Side-chain preferences of a minibinder against prefoldin subunit beta

A tyrosine on an exposed beta strand is the landmark of this site on prefoldin subunit beta from Thermoprotei, offering both a ring to pack against and a hydroxyl for hydrogen bonding. Nothing here was measured; every structure and outcome is a computed prediction.

Target sequence: MSEQRLPPEVQQLIAQYQAMRESYVKVDSELKLVEAEISEIDNVLENLQYLQDSTEVYKLIGQVLVKKSKDEVVKELQERKELLSLKKEKYRKQLEVLSRQLADLESKIREVLSKYGFATQKQT

Starting binder, 67 residues: GISARQLKEAIQLIKEIMVKQGVAFYIDPDYAPTPRGQIRALIKVLEAVRPPEYDEAKAILEALLAQ

Predicted structure:
């Protein structure tokens, strides 16, 4: 009842487009969270560079302090950053695929609309 | 409660204090405690190190816990 007077074929394509757009937004949000964590790790690593190698680092696990060497912390953070970078590239590739699929759906909607005579002709 | 901005500012304050003492800390990325839990953890770092800024920094962190 809230649907427009578009043919059912077009309504289904529009629903697919909107669902895929929602997926794009969700993946983009996850990518932003990954990027923020990588940035935080870079900030910690930058600060550690200015400390002596003998410096002890407090790792905070909730409210528990675990004392670690600078080398242990640098290694842990570099390994985590590497895993996050792989996840970042995975999300980036997903967004590229979703962008292309959204463009294809838009073109299909226009094609089907022209078949039913809904397309607006362009004038120069 | 404690906003994301207030938490970031508190972490930065303690980070700057600890760098002057030649000490570093970080919150385990796999452990995402509440903002209140993170503030309590920062207090524990202050207690472990006892920097010259201890009284002032602890008062700021305790004020955040009180809101």

In the starting model, binder residues 24 to 28 ran along that strand, making backbone hydrogen bonds to the tyrosine, target Tyr58, and to target Leu60. The binder's second helix covered target Leu60, Gln63 and Leu65. Each design below was made from the best design so far and compared with it.

1. A41S/K44A was predicted to be helpful and was carried forward. In the binder's second helix, Ser41 kept alanine's contact with target Leu60 and added a hydrogen bond to the backbone of target Gly62. Shortening binder Lys44 gave up target Leu65 but kept Gln63. The new bond is a plausible source of the gain, although the two mutations were not separated.

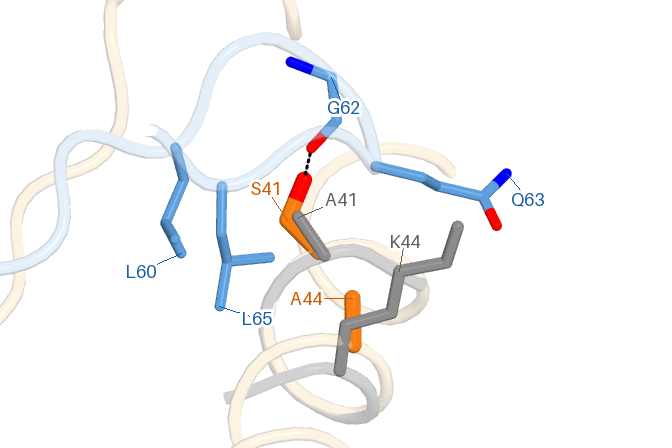
A41S/K44A, with old side chains in gray, new ones in orange, and target Leu60, Gly62, Gln63 and Leu65 in blue. Only one of the repeated predictions is pictured each time, with dashes for its possible hydrogen bonds; the discussion ignores those that don't recur across predictions.

2. A24T/D30N/S41E came out as very harmful in the prediction. The binder could no longer be placed reliably, so there were no new contacts to read. Previously, its Ala24 had paired with the target strand, Asp30 had formed a salt bridge with target Arg80, and Ser41 had bonded to target Gly62. Crowding a charged glutamate against target Leu60 is one suspect.

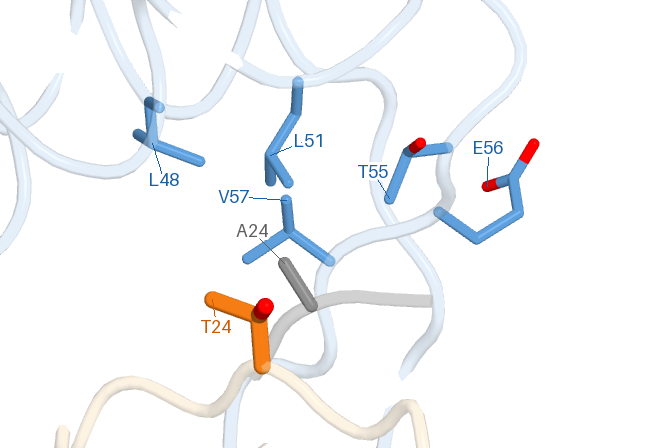
A24T near target Leu48, Leu51, Glu56 and Val57.

3. For D30R, the prediction was helpful, and the mutation was kept. This binder loop position traded its salt bridge with target Arg80 for packing against the same residue, placing a positive charge near both Arg80 and target Lys59. Binder Tyr26 also lost contacts with target Val73 and Glu76. These changes look unfavorable and do not explain the gain.

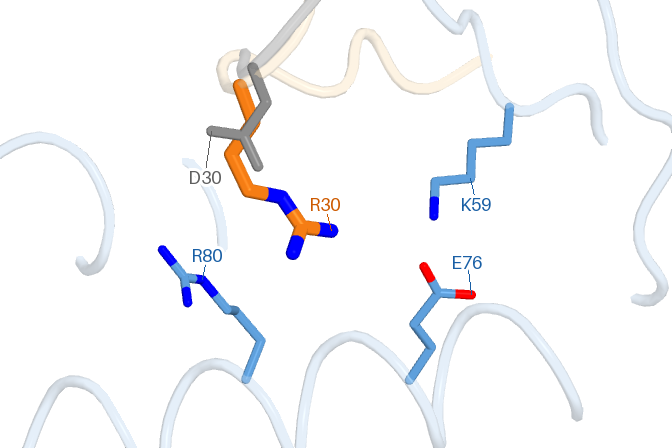
D30R beside target Lys59, Glu76 and Arg80.

4. I11K was predicted to help, giving a new best design so far. Ile11, in the binder's first helix, had made no steady contact, and lysine only grazed target Glu40. Binder Lys15 meanwhile gained a hydrogen bond to target Asn47. Extra positive charge may suit this acidic target helix.

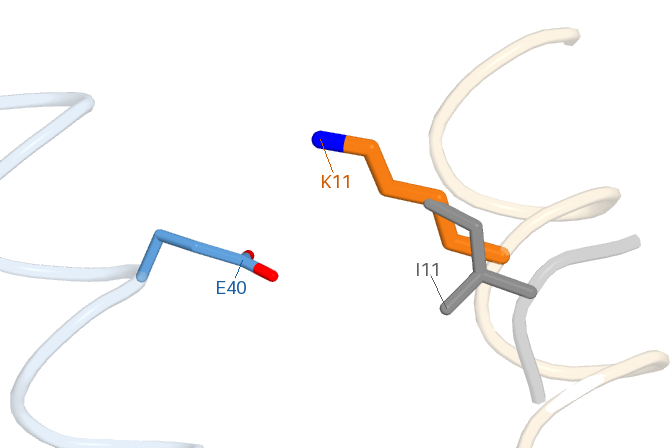
I11K and target Glu40.

5. I27L/Y31Q/A48D was predicted to do great harm and was dropped. On the binder strand, Leu27 still touched target Leu60, but in the following loop Gln31 lost the tyrosine's packing with target Ile61. Binder Asp48 hydrogen-bonded to target Tyr58 and lay against Leu65, which alanine had only brushed. Losing the aromatic contact or partly burying a carboxylate could each be costly.

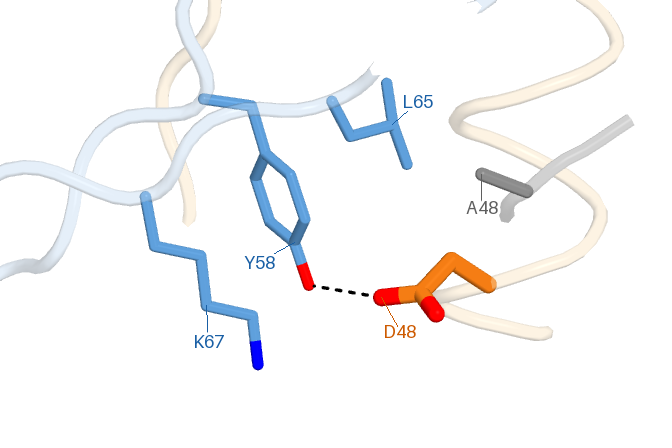
A48D with target Tyr58, Leu65 and Lys67.

6. D28N was strongly harmful by prediction. Asp28, just past the binder strand, had made a salt bridge to target Lys59 and a backbone hydrogen bond to target Leu60. Asparagine lost both and bonded to target Glu37 instead, while binder Phe25 came off Leu60. Since the two side chains are similar in size, the charge probably helped hold this end of the strand in place.

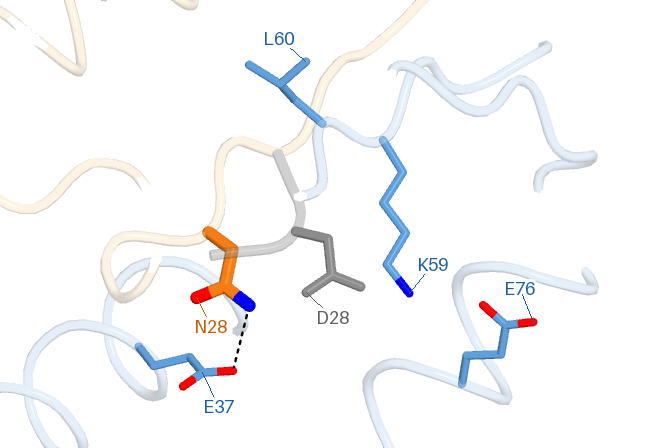
D28N among target Glu37, Lys59, Leu60 and Glu76.

7. K11I/K15R/V23R was predicted to be helpful, and all three mutations were carried forward. In the binder's first helix, Arg15 gave up lysine's hydrogen bond to target Asn47, still packed there, and formed a salt bridge with target Glu40. In the binder loop, Arg23 replaced valine's packing against target Tyr58 with a hydrogen bond. The restored Ile11 grazed Glu40 much as lysine had. The arginines are the likelier contributors, but neither was tested alone.

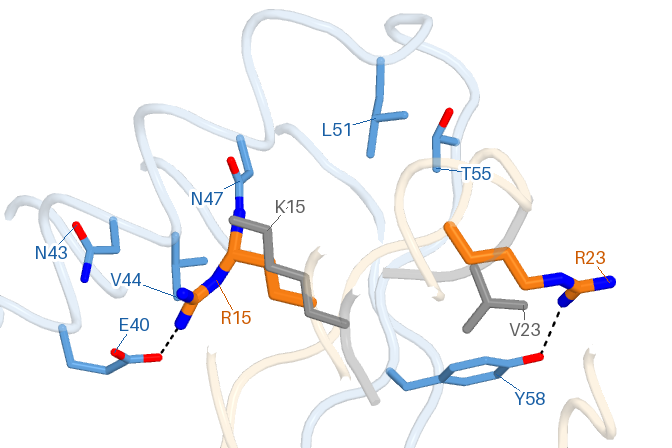
K15R/V23R with target residues including Glu40, Asn47 and Tyr58.

8. With S41F, the predicted effect was very harmful. The ring reached target Tyr58, Lys59, Leu60 and Leu65, but serine's bond to Gly62 was gone. Binder Tyr26 and Asp28 also lost their backbone bonds to Leu60, and binder Ile27 lost its packing there. The bulky side chain apparently made its contacts by prying the strands apart.

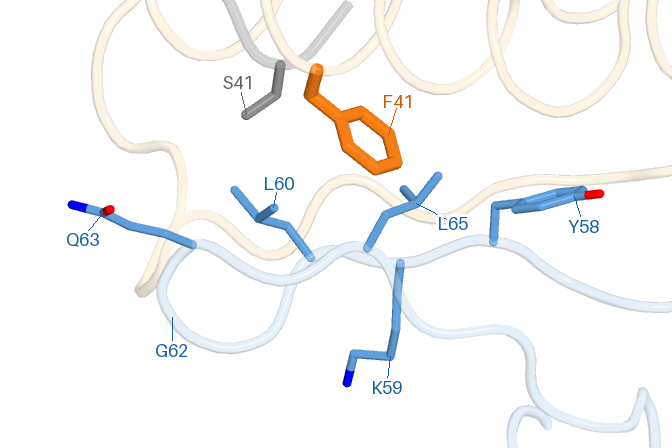
S41F with target Tyr58, Lys59, Leu60, Gly62 and Leu65.

9. R15Q/I27F was predicted to be harmful. Binder Gln15 made no lasting contact where arginine had engaged target Glu40 and Asn47. Binder Phe27 still met target Leu60, though binder Ser41 no longer did. Either the missing salt bridge or the larger ring could be responsible, and a new salt bridge from binder Arg23 to target Glu56 did not compensate.

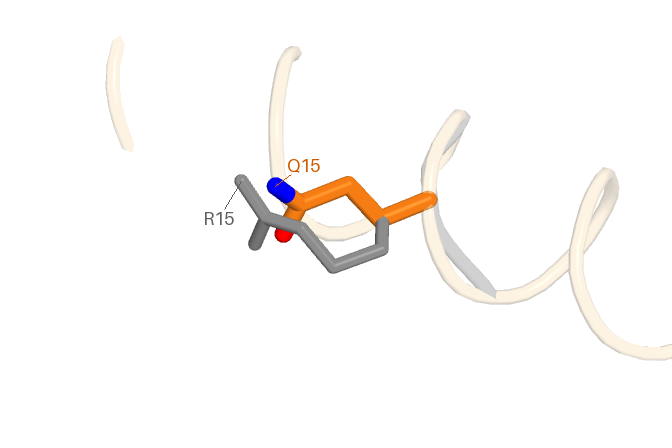
R15Q, with the earlier binder overlaid on the new pose and no target residue near enough to draw.

10. R15K/F25L registered as very harmful in the prediction. Binder Lys15 retained the salt bridge to target Glu40 and bonded to Asn43. On the binder strand, Phe25 had spanned target Tyr58 and Leu60, whereas leucine reached only Tyr58. The binder's second helix also lost contacts with target Gln63 and Leu60. This points toward the missing ring, without proving it.

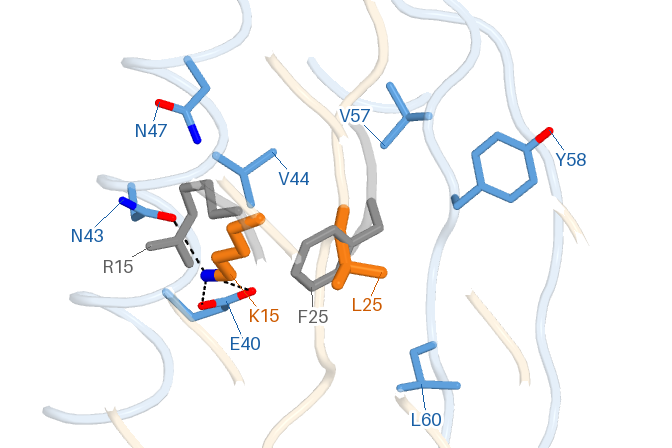
R15K/F25L with target Glu40, Asn43, Asn47, Tyr58 and Leu60.

11. A44I was predicted to be harmless but brought no clear gain, so alanine stayed. Binder Ala44 had touched only target Gln63, while isoleucine also reached Leu60 and Leu65. This helix position seemed to have room for a larger hydrophobic group without needing one.

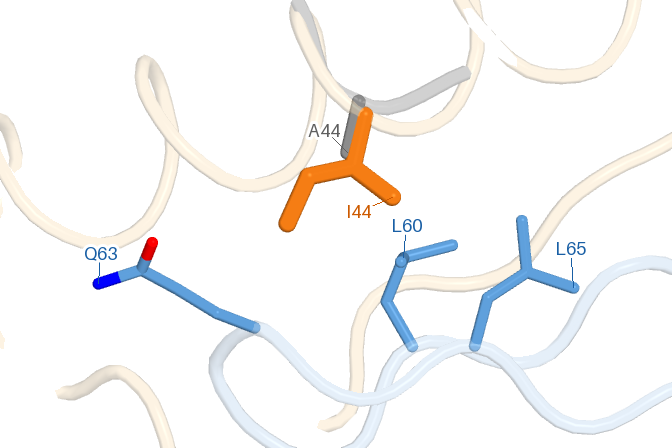
A44I beside target Leu60, Gln63 and Leu65.

12. The prediction for S41V was severely harmful. Valine kept the contact with target Leu60 but had no hydroxyl to offer target Gly62. As with phenylalanine, binder Tyr26 and Asp28 lost their backbone bonds to Leu60, and binder Ile27 lost its packing. Even a modest branched side chain seemed too much for this space.

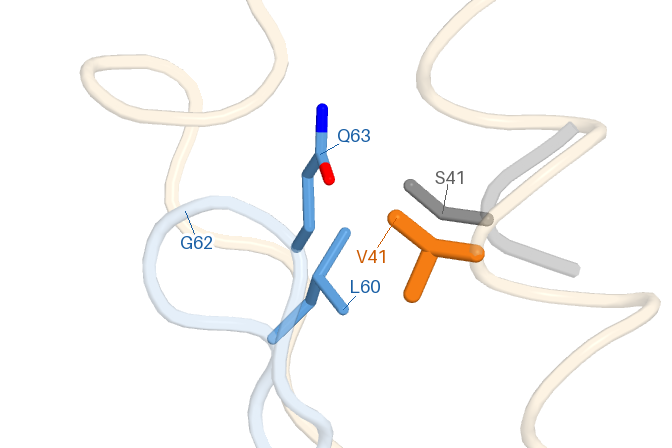
S41V beside target Leu60, Gly62 and Gln63.

13. R15Q/A24M/A44E was predicted to be very harmful. Binder Gln15 again lost target Glu40 and Asn47. Binder Met24 maintained strand pairing but exchanged target Val57 for Val44, Asn47, Leu48 and Leu51, and binder Glu44 brought a charge against target Leu65 while still touching Gln63. The added packing did not rescue the design, and the blame cannot be assigned to one mutation.

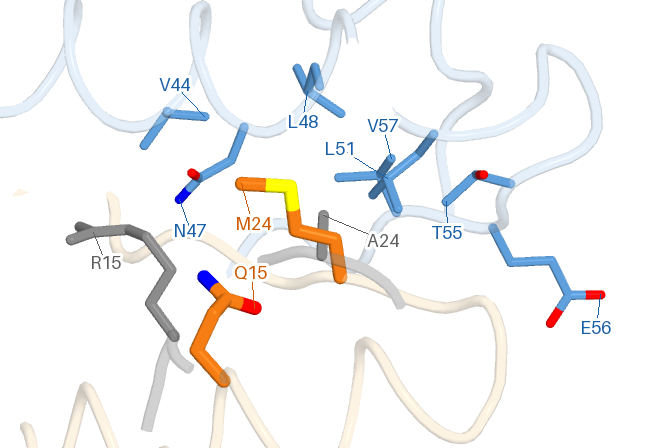
R15Q/A24M with target Val44, Asn47, Leu48, Leu51 and Val57.

14. V19K/S41A/V45I did substantial predicted harm. Binder position 19 only skimmed target Asn47 with either residue. In the binder's second helix, Ala41 lost the bond to target Gly62, and position 45 shifted from target Leu60 to Leu65. Binder Asp28 also lost its salt bridge with target Lys59. This fits a role for the serine hydroxyl, though the other mutations may have contributed.

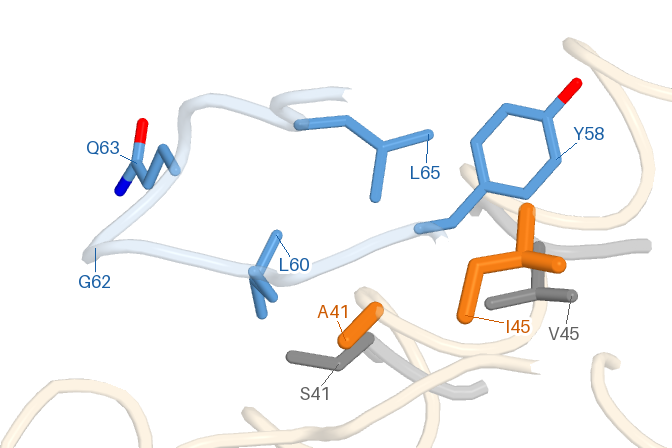
S41A/V45I with target Tyr58, Leu60, Gly62 and Leu65.

15. R30S/R40Y was harmless by prediction, making little difference, and was not kept. Binder Ser30 made no steady contact, removing the positive charge near target Lys59 and Arg80. Binder Tyr40 rested against target Gln63 as arginine had. Unless two effects cancelled, neither arginine was essential.

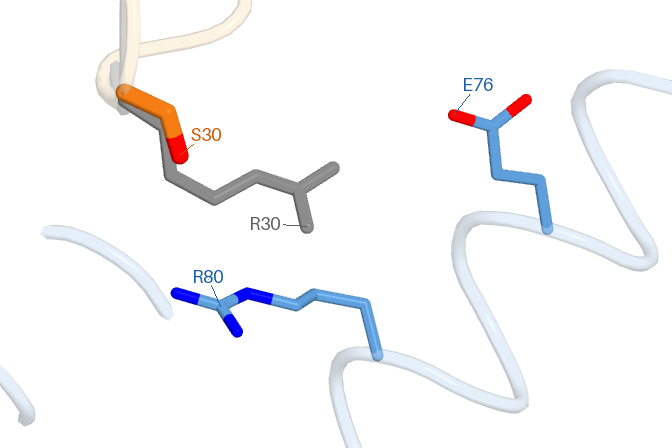
R30S near target Glu76 and Arg80.

16. R30P was predicted to be harmful, so arginine remained. Proline removed the like-charge pairing with target Lys59 and Arg80 and only brushed the latter, which does not explain the loss. Its rigid backbone may have strained the binder loop that carries Asp28.

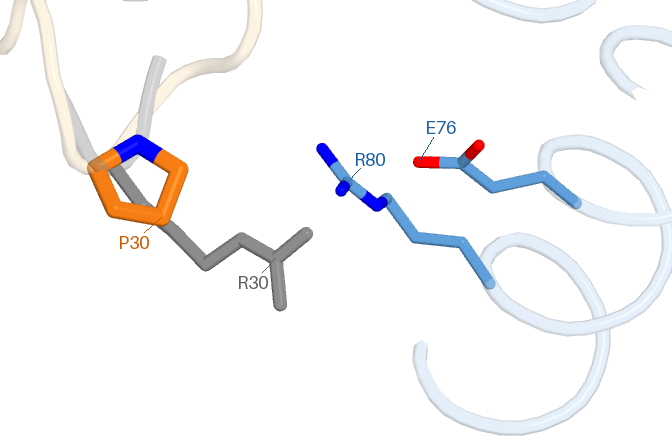
R30P near target Glu76 and Arg80.

The best design overall was design 7, which differed from the start by K15R/V23R/D30R/A41S/K44A. It was predicted to be far better than the starting binder, with a confidently modelled interface.

Final sequence: GISARQLKEAIQLIREIMVKQGRAFYIDPRYAPTPRGQIRSLIAVLEAVRPPEYDEAKAILEALLAQ

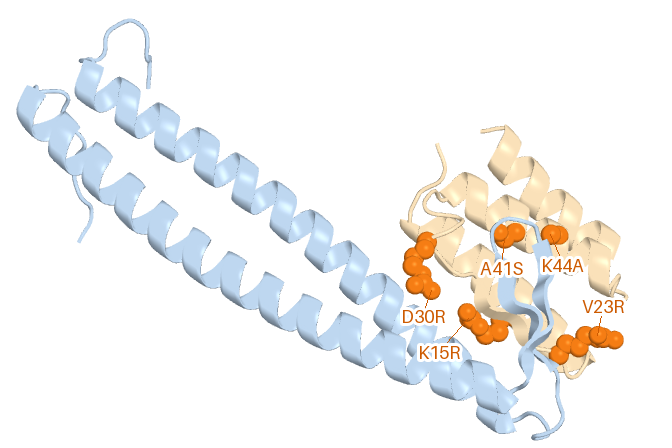
The final complex, with the target in pale blue, the binder in pale orange, and side chains that differ from the start as orange spheres.

For this target, the predictions favored a binder whose residues 24 to 28 stayed paired with the backbone of target Tyr58 and Leu60. The clearest side-chain preferences on the binder were a negatively charged Asp28 facing target Lys59 and a small, hydrogen-bonding Ser41 facing target Gly62. Combined mutations gave less direct support for an aromatic Phe25 across target Tyr58 and Leu60, a positive residue at 15 near target Glu40, Arg23 bonding to target Tyr58, and Tyr31 against target Ile61. Binder Tyr26 and Ile27 supplied further packing, though the first was never varied and the second never alone.

Binder positions 40 and 44 appeared more tolerant, and position 30 accepted arginine or serine. The predictions argued against bulky or branched residues at 41, a neutral amide at 28, proline at 30, and extra packing gained at the expense of the strand pairing.